An exposed β-strand edge beside a greasy helix poses a double chemical problem: a binder must satisfy backbone hydrogen-bonding groups while fitting side chains against an uneven nonpolar surface. Such was the site on this target, a saccharopine dehydrogenase NADP binding domain-containing protein from Chloroflexota. All structures and binding changes here were predicted by a model, not observed.

Target: MGYSYLVLGAGRQGTAAAYDLAKHAEADSLLIADHDMALSQQAAAKVNGLLRSDCVQAAVVDVRDHASLVGLLGGVDAVISAVPYRFNLAVARAAIQARASMCDLGGNTELVWRELALDEQAKAAGISIIPDCGLMPGMGNTLSVYAMALMARPQHVRIFVGGLPCRHCLNWR

Starting 70-residue minibinder: MSEEEVRRHVEELAKSNDLMIGMSETGALATAKKDGKLYAIEYNENGKLVHYEVTEEEAIQVWLRFLREH

Structure prediction before any mutation:
């Protein structure tokens, strides 16, 4: 009953996200990928060391290489993008093609709106995209990724932060 | 968010294949409609994410507790 996750970006935030997924989110498969394989390996080793497991595997991908990214996303239930925000739209397009649900850490309002404009394409692919989800890694981001992996084909995703609707969530009305 | 609003959101969730997520600095939960069943999603006592089937009223009560505590 576990899920397959991918974390893009093996910096501090990506490493924290992989730790949270491995620890909390029933990961049957968990990849962390960066364009620099050494960074991916260091992040995987750090998380596996902290958890005394072999749960996290390192991969390499340049998110600007669409075909490679779609290939890596094959069989992935949900992806967290922890790459610089300028790449999040490209990640969203690859996630739609690969039918992987996605969240990212935001960082730019214009790009968040462009991701939300992909709403019809995400629905057609049967996945959810939650841009700018939790400006800090934590319980909410990890639960959101777990929930998206569980759902597979949500019609609407409603997000409430501190009891208030999140303005930038996919399918917000 | 008021109790009336929670009930409305859960009722709408129950009619479709929807996901409803709540989060704060101290906690997170979700309710999902999947394959005709409602699920609560939360962290268990060991810090693991789990999901379990709930009724509509149970989902409402889980949300009201969350809003009170977080």
């Amino acid at each position: 009953m576990g899920y397959s996750y991918l974390v893009l970006g093996a910096g501090r935030q990506g490493t924290a996200a992989a730790y949270d997924l491995a620890k909390h989110a029933e990961a049957d498969s968990l990849l962390i990928a960066d364009h620099d394989m050494a960074l991916s390996q260091q992040a995987a080793a750090k998380v596996n060391g902290l958890l005394r497991s072999d749960c996290v595997q390192a991969a390499v991908v340049d998110v600007r290489d669409h075909a490679s990214l779609v290939g890596l996303l094959g069989g992935v239930d949900a992806v967290i993008s922890a790459v610089p925000y300028r790449f999040n739209l490209a990640v969203a397009r690859a996630a739609i093609q690969a039918r992987a649900s996605m969240c990212d850490l935001g960082g730019n309002t214009e790009l968040v709106w462009r991701e939300l404009a992909l709403d019809e394409q995400a629905k057609a692919a049967g996945i959810s995209i939650i841009p700018d989800c939790g400006l800090m890694p934590g319980m909410g981001n990890t639960l959101s990724v777990y929930a998206m992996a569980l759902m597979a084909r949500p019609q609407h995703v409603r997000i409430f932060v501190g009891g208030l609707p999140c303005r930038h969530c996919l399918n917000w009305r | 968010m008021s109790e009336e609003e929670v009930r409305r959101h859960v009722e709408e969730l129950a009619k479709s294949n929807d996901l409803m997520i709540g989060m704060s600095e101290t906690g997170a939960l979700a309710t999902a409609k999947k394959d005709g069943k409602l699920y609560a999603i939360e962290y268990n006592e060991n810090g693991k994410l789990v999901h379990y089937e709930v009724t509509e009223e149970e989902a409402i009560q889980v949300w009201l507790r969350f809003l009170r505590e977080h």

The binder's first strand paired with the target's strand from H156 to V161, while its other strands covered the helix from M139 to L150. Each mutant was built on, and compared with, the best design so far, called the template. Changed positions always belong to the binder, and the residues they touched to the target.

## Mutant 1: Along the strand edge

The changes were H to L at position 9, N to D at 17, M to V at 20 and K to D at 34. Binder H9 and M20 had rested on F160, N17 had hydrogen-bonded to Q155, and K34 had touched L150.

The calculation favored this mutant, which became the template. Binder L9 and V20 still met F160, although M1 left it. D17 formed a salt bridge with target R158, and D34 reached M151 and the backbone of A152. Charge pairing and a greasier partner for F160 may both have helped.

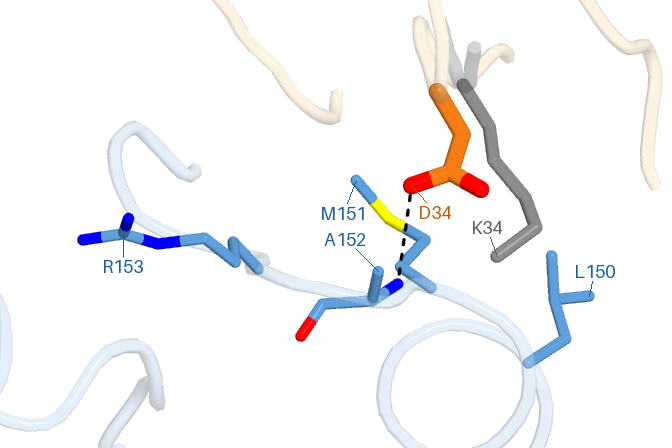
K to D at position 34 near target L150, M151 and A152, with the old side chain gray, the new orange and target residues blue. These views use one predicted model apiece and draw its polar contacts as dashes; the discussion ignores those that don't recur across predictions.

## Mutant 2: Aromatic side chains

This mutant had M to W at position 1, D to W at 17, I to F at 21 and L to Y at 29. Binder D17 had paired with R158, and I21 had nestled against S144 and I159. M1 and L29 had only grazed the target.

It was far less likely to bind, by the model, and no reliable complex emerged. Phenylalanine may have crowded the space between the target's helix and strand, and the salt bridge at 17 was no longer possible.

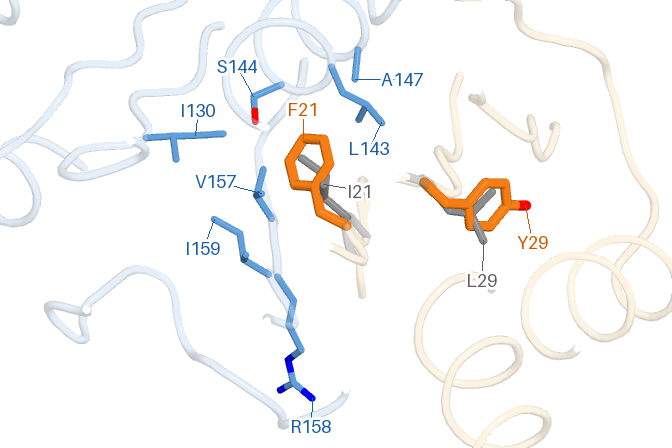
I to F at position 21 and L to Y at 29, near target L143, S144 and I159.

## Mutant 3: The loop aspartates

Next came D to Y at position 18, A to I at 30 and D to I at 34. Binder D18 had hydrogen-bonded to the backbone of Q155 and H156, and D34 to that of A152. A30 had brushed L143.

Predicted binding fell sharply, leaving the binder's placement uncertain. Small polar groups probably suited this exposed backbone better than bulky replacements.

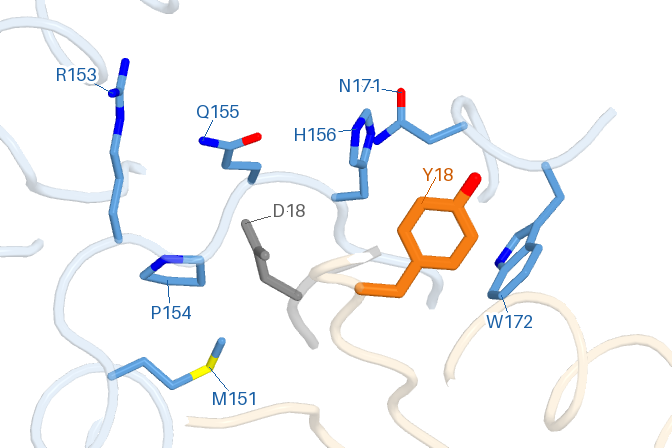
D to Y at position 18, beside target Q155 and H156.

## Mutant 4: Trimming side chains

The changes were L to A at position 19, M to V at 23 and Y to F at 43. Binder L19 had touched A147, M151 and V157, and M23 had touched G140, I159 and V161. Y43 had lain against H24, M139 and L143, hydrogen-bonding to the M139 backbone.

The mutant ranked far lower, without a dependable binding geometry. Phenylalanine lacks tyrosine's hydroxyl, a possible cost, though the three effects could not be separated.

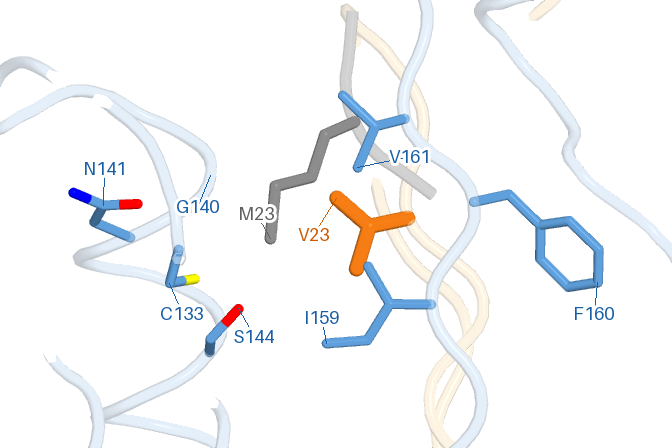
M to V at position 23, overlaid on the template's pose near target G140, I159 and V161.

## Mutant 5: The pairing strand

This one combined L to I at position 9, L to P at 19, M to L at 23 and K to M at 33. Binder L19 and M23 had both paired with the target's backbone, L9 had covered F160, and K33 had skimmed M151.

The calculation strongly disfavored it and could not place it with confidence. Proline has no backbone NH, so it probably disrupted the strand pairing.

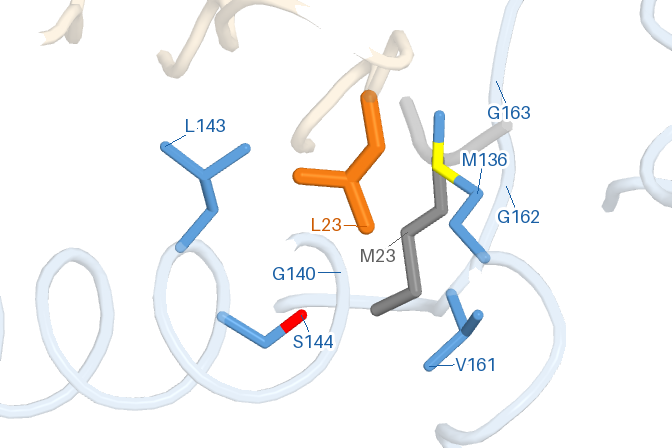
M to L at position 23, near target G140, V161 and G162.

## Mutant 6: Facing the helix

The changes were L to M at position 19, K to E at 33, I to Q at 41 and L to Q at 67. Binder I41 had sat against L143, Y146, A147 and L150. L19 had touched M151, K33 had barely reached it, and L67 had met L170.

A much weaker binder was expected, and no clear docking was found. Polar glutamine at 41 plausibly suited that nonpolar patch poorly.

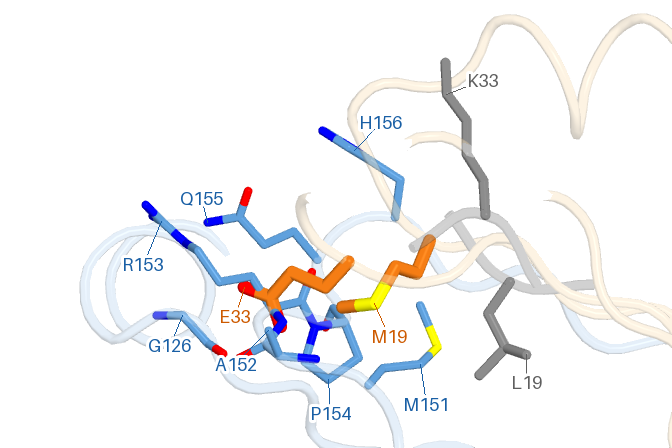
L to M at position 19 and K to E at 33, overlaid on the template's pose near target M151 and H156.

## Mutant 7: Strands and helices

Here L to A at position 19 and Y to F at 43 returned, with E to S at 3 and W to L at 63. Binder L19 and Y43 had contacted M151 and M139 respectively, while E3 and W63 had no lasting target partner.

This mutant ranked far below the template, with no trustworthy complex. Like mutant 4, it pointed toward position 19 or 43 without distinguishing them.

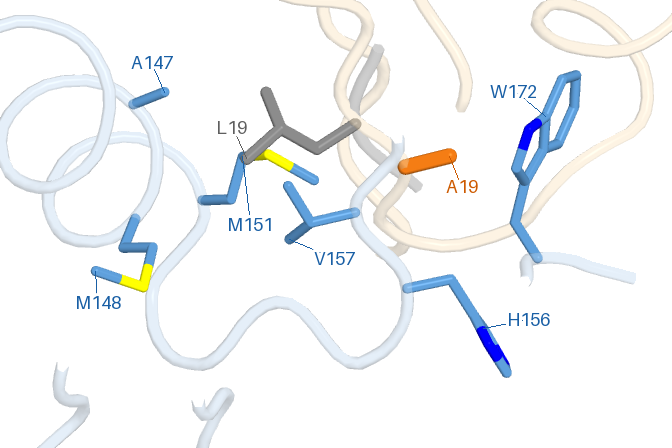
L to A at position 19, near target A147, M151 and V157.

## Mutant 8: Redistributing bulk

L to A at position 19 and W to L at 63 were now joined by G to F at 22. Binder L19 had touched A147, M151 and V157, G22 had scarcely met F160, and W63 had made no steady contact.

The combination was predicted to boost binding and became the template. Binder A19 gave up A147 but kept its other contacts and backbone pairing. F22 settled against F160, as did M1, while I21 gained V157 and M23 gained M136. The added aromatic contact plausibly helped. Alanine was tolerated at 19 here, which shifted suspicion for mutants 4 and 7 toward position 43.

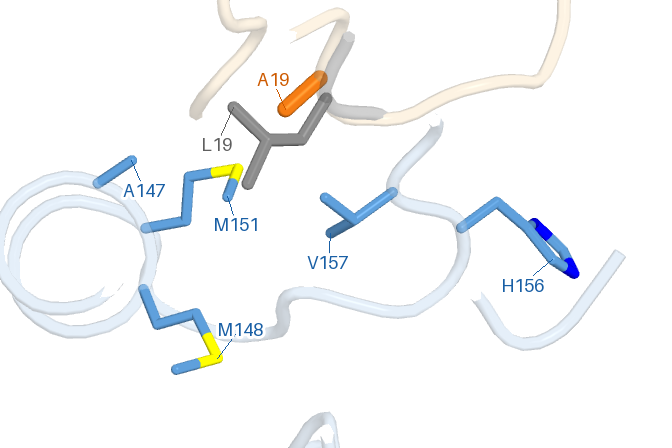
L to A at position 19, beside target A147, M151 and V157.

## Mutant 9: Both sides of the sheet

The changes were D to N at position 18, I to G at 21 and L to R at 49. Binder D18 had bonded to the H156 backbone, and I21 had touched S144, V157 and I159. L49 had fitted among H24, A25, T142, L143 and Y146.

By the model, binding was much less likely, and the orientation was unresolved. Glycine probably left a cavity, while arginine brought charge into a largely nonpolar niche.

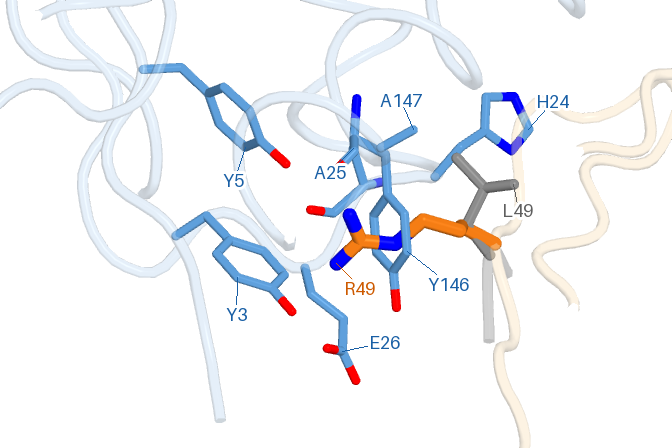
L to R at position 49, overlaid on the template's pose near target H24, A25 and Y146.

## Mutant 10: Entering the first strand

This mutant carried D to E at position 18, A to P at 19 and V to M at 50. Binder D18 had engaged H156, A19 had paired with H156 and R158, and V50 had grazed Y146.

It was heavily disfavored by the calculation, with no convincing complex. Again, proline's missing NH was a likely cause.

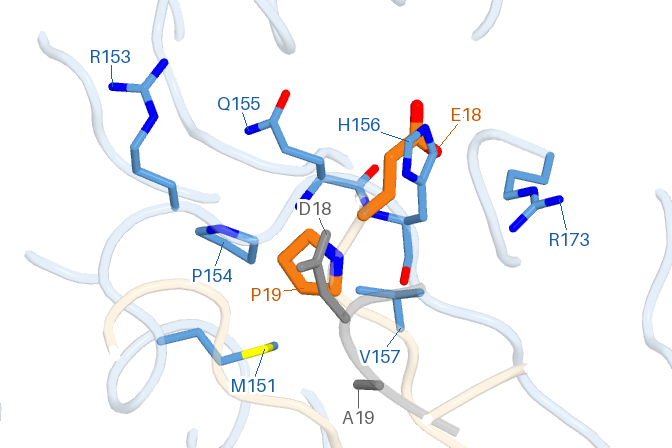
A to P at position 19 and D to E at 18, overlaid on the template's pose near target H156 and V157.

## Mutant 11: Two leucines and a lysine

The changes were L to A at position 9, K to R at 48 and L to A at 49. Binder L9 had covered F160, K48 had bonded to the K23 backbone, and L49 had filled the niche between H24 and Y146.

The mutant was expected to be a far weaker binder. Binder A9 lost F160, and A49 kept its backbone bond to H24 but packed only against Y146. R48 gained a salt bridge with E26, and Y43 a bond to the L143 backbone, but these apparently could not offset the lost packing.

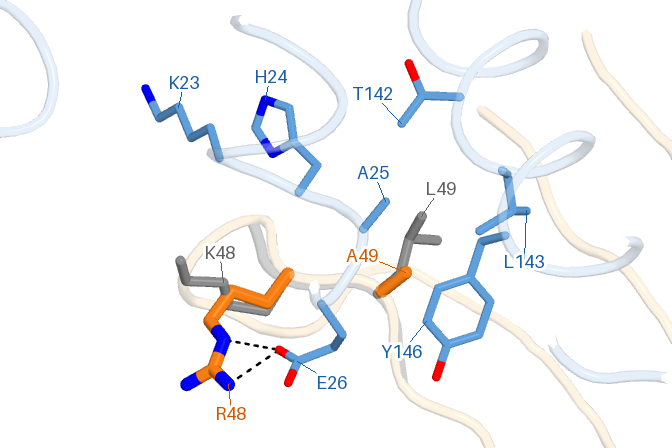
L to A at position 49 and K to R at 48, near target K23, H24, E26 and Y146.

## Mutant 12: Reshaping nonpolar contacts

This set comprised F to V at position 22, A to I at 28, Y to F at 43 and L to I at 49. Binder F22 had rested on F160, A28 and Y43 on M139 and L143, and L49 between H24 and Y146.

It ranked far lower. Binder V22 lost F160 but bonded to the R158 backbone, and I28 barely reached L143. F43 kept its packing without the M139 hydrogen bond, while I49 kept leucine's contacts. The losses at 22, 28 and 43 seemed the likelier causes.

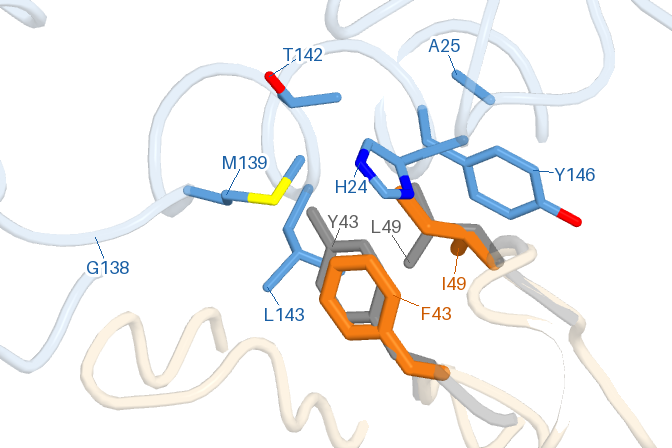
L to I at position 49 and Y to F at 43, near target H24, M139 and L143.

## Mutant 13: The strand's end and the periphery

The changes were R to E at position 8, M to V at 23, K to S at 33 and Y to R at 52. Binder M23 had touched M136, P137, G140, I159 and V161. K33 had skimmed M151, and R8 and Y52 had no steady partners.

The model judged this mutant more likely to bind, making it the template. Binder V23 kept the backbone pairing and all its packing except I159, and the other positions gained no contacts. Valine's preference for strands may have helped, but the contacts did not explain the gain.

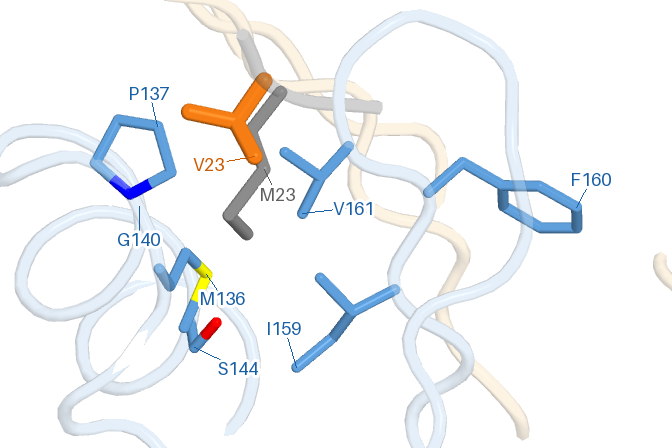
M to V at position 23, near target M136, P137, G140 and V161.

## Mutant 14: Across the sheet

This mutant had L to V at position 29, D to V at 34, I to G at 41 and H to N at 51. Binder I41 had covered the target helix, H51 had hydrogen-bonded to Y146, D34 had bonded to A152, and L29 had brushed L143.

These changes were predicted to diminish binding greatly, and no reliable placement remained. Stripping the side chain from 41 probably removed central packing, compounded by altered polar contacts.

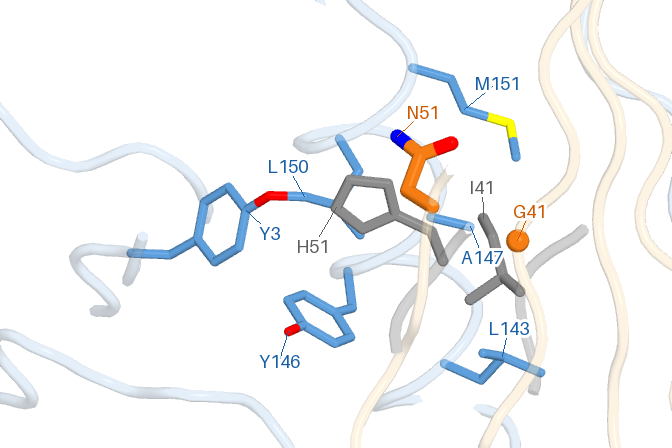
I to G at position 41 and H to N at 51, near target L143, Y146 and L150.

## Mutant 15: Around the aromatic contacts

The changes were F to D at position 22, A to I at 28, Y to G at 43 and L to M at 49. Binder F22 had met F160, A28 had met M139, Y43 had contacted H24 and M139, and L49 had lain beside Y146.

The calculation strongly disfavored the mutant, leaving its docking in doubt. Removing both aromatic rings likely cost too much contact surface.

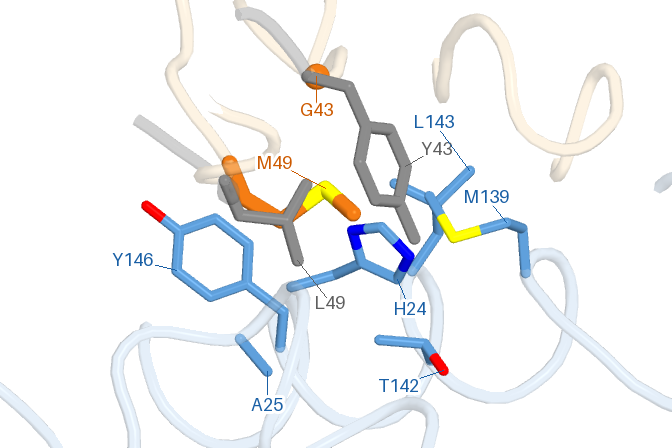
L to M at position 49 and Y to G at 43, near target H24, M139 and Y146.

## Mutant 16: Charges near target F160

This mutant combined L to K at position 9, E to D at 12, F to D at 22 and V to Y at 50. Binder L9 and F22 had packed against F160, E12 had formed a salt bridge with R158, and V50 had grazed Y146.

It ranked far lower, with no credible bound arrangement. Charged groups were probably poor partners for the F160 ring, and the shorter acid may have struggled to reach R158.

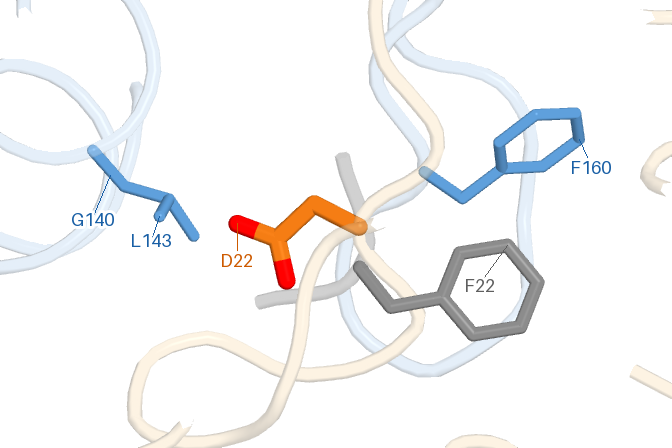
F to D at position 22, overlaid on the template's pose near target F160.

## What the target wanted

The best design was mutant 13, which carried forward the changes from mutants 1 and 8. It ranked far above the start, with a confidently predicted interface.

Final design: MSEEEVRELVEELAKSDDAVIFVSETGALATASDDGKLYAIEYNENGKLVHREVTEEEAIQVLLRFLREH

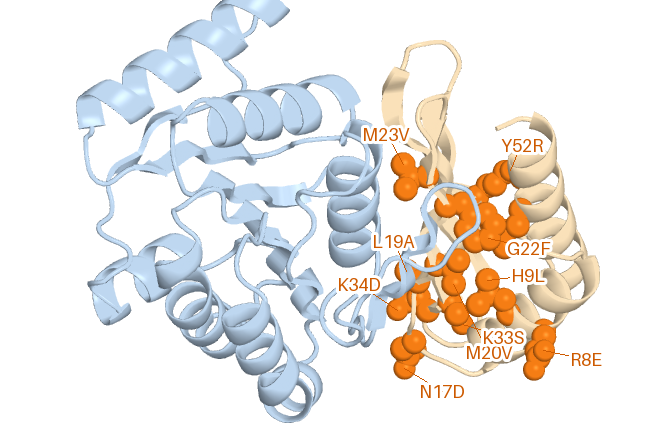
The whole final complex, with the target pale blue, the binder pale orange and side chains that differ from the start as orange spheres.

Because changes came in groups, individual preferences remained inferences. The predictions favored unbroken backbone pairing through binder positions 19, 21 and 23, where alanine, isoleucine and valine served. They favored nonpolar cover for target F160 from binder L9, V20 and F22, and substantial aliphatic side chains at 41 and 49 against the target helix. Tyrosine at 43, hydrogen-bonded to the M139 backbone, was present in every favored mutant. Around the rim, the favored designs kept binder E12 paired with R158, aspartates at 18 and 34 against exposed backbone, and H51 bonded to Y146.

The predictions argued against proline at 19, glycine or an aromatic ring at 21, loss of the hydroxyl at 43, small or polar replacements at 41 and 49, and charges against the target's F160.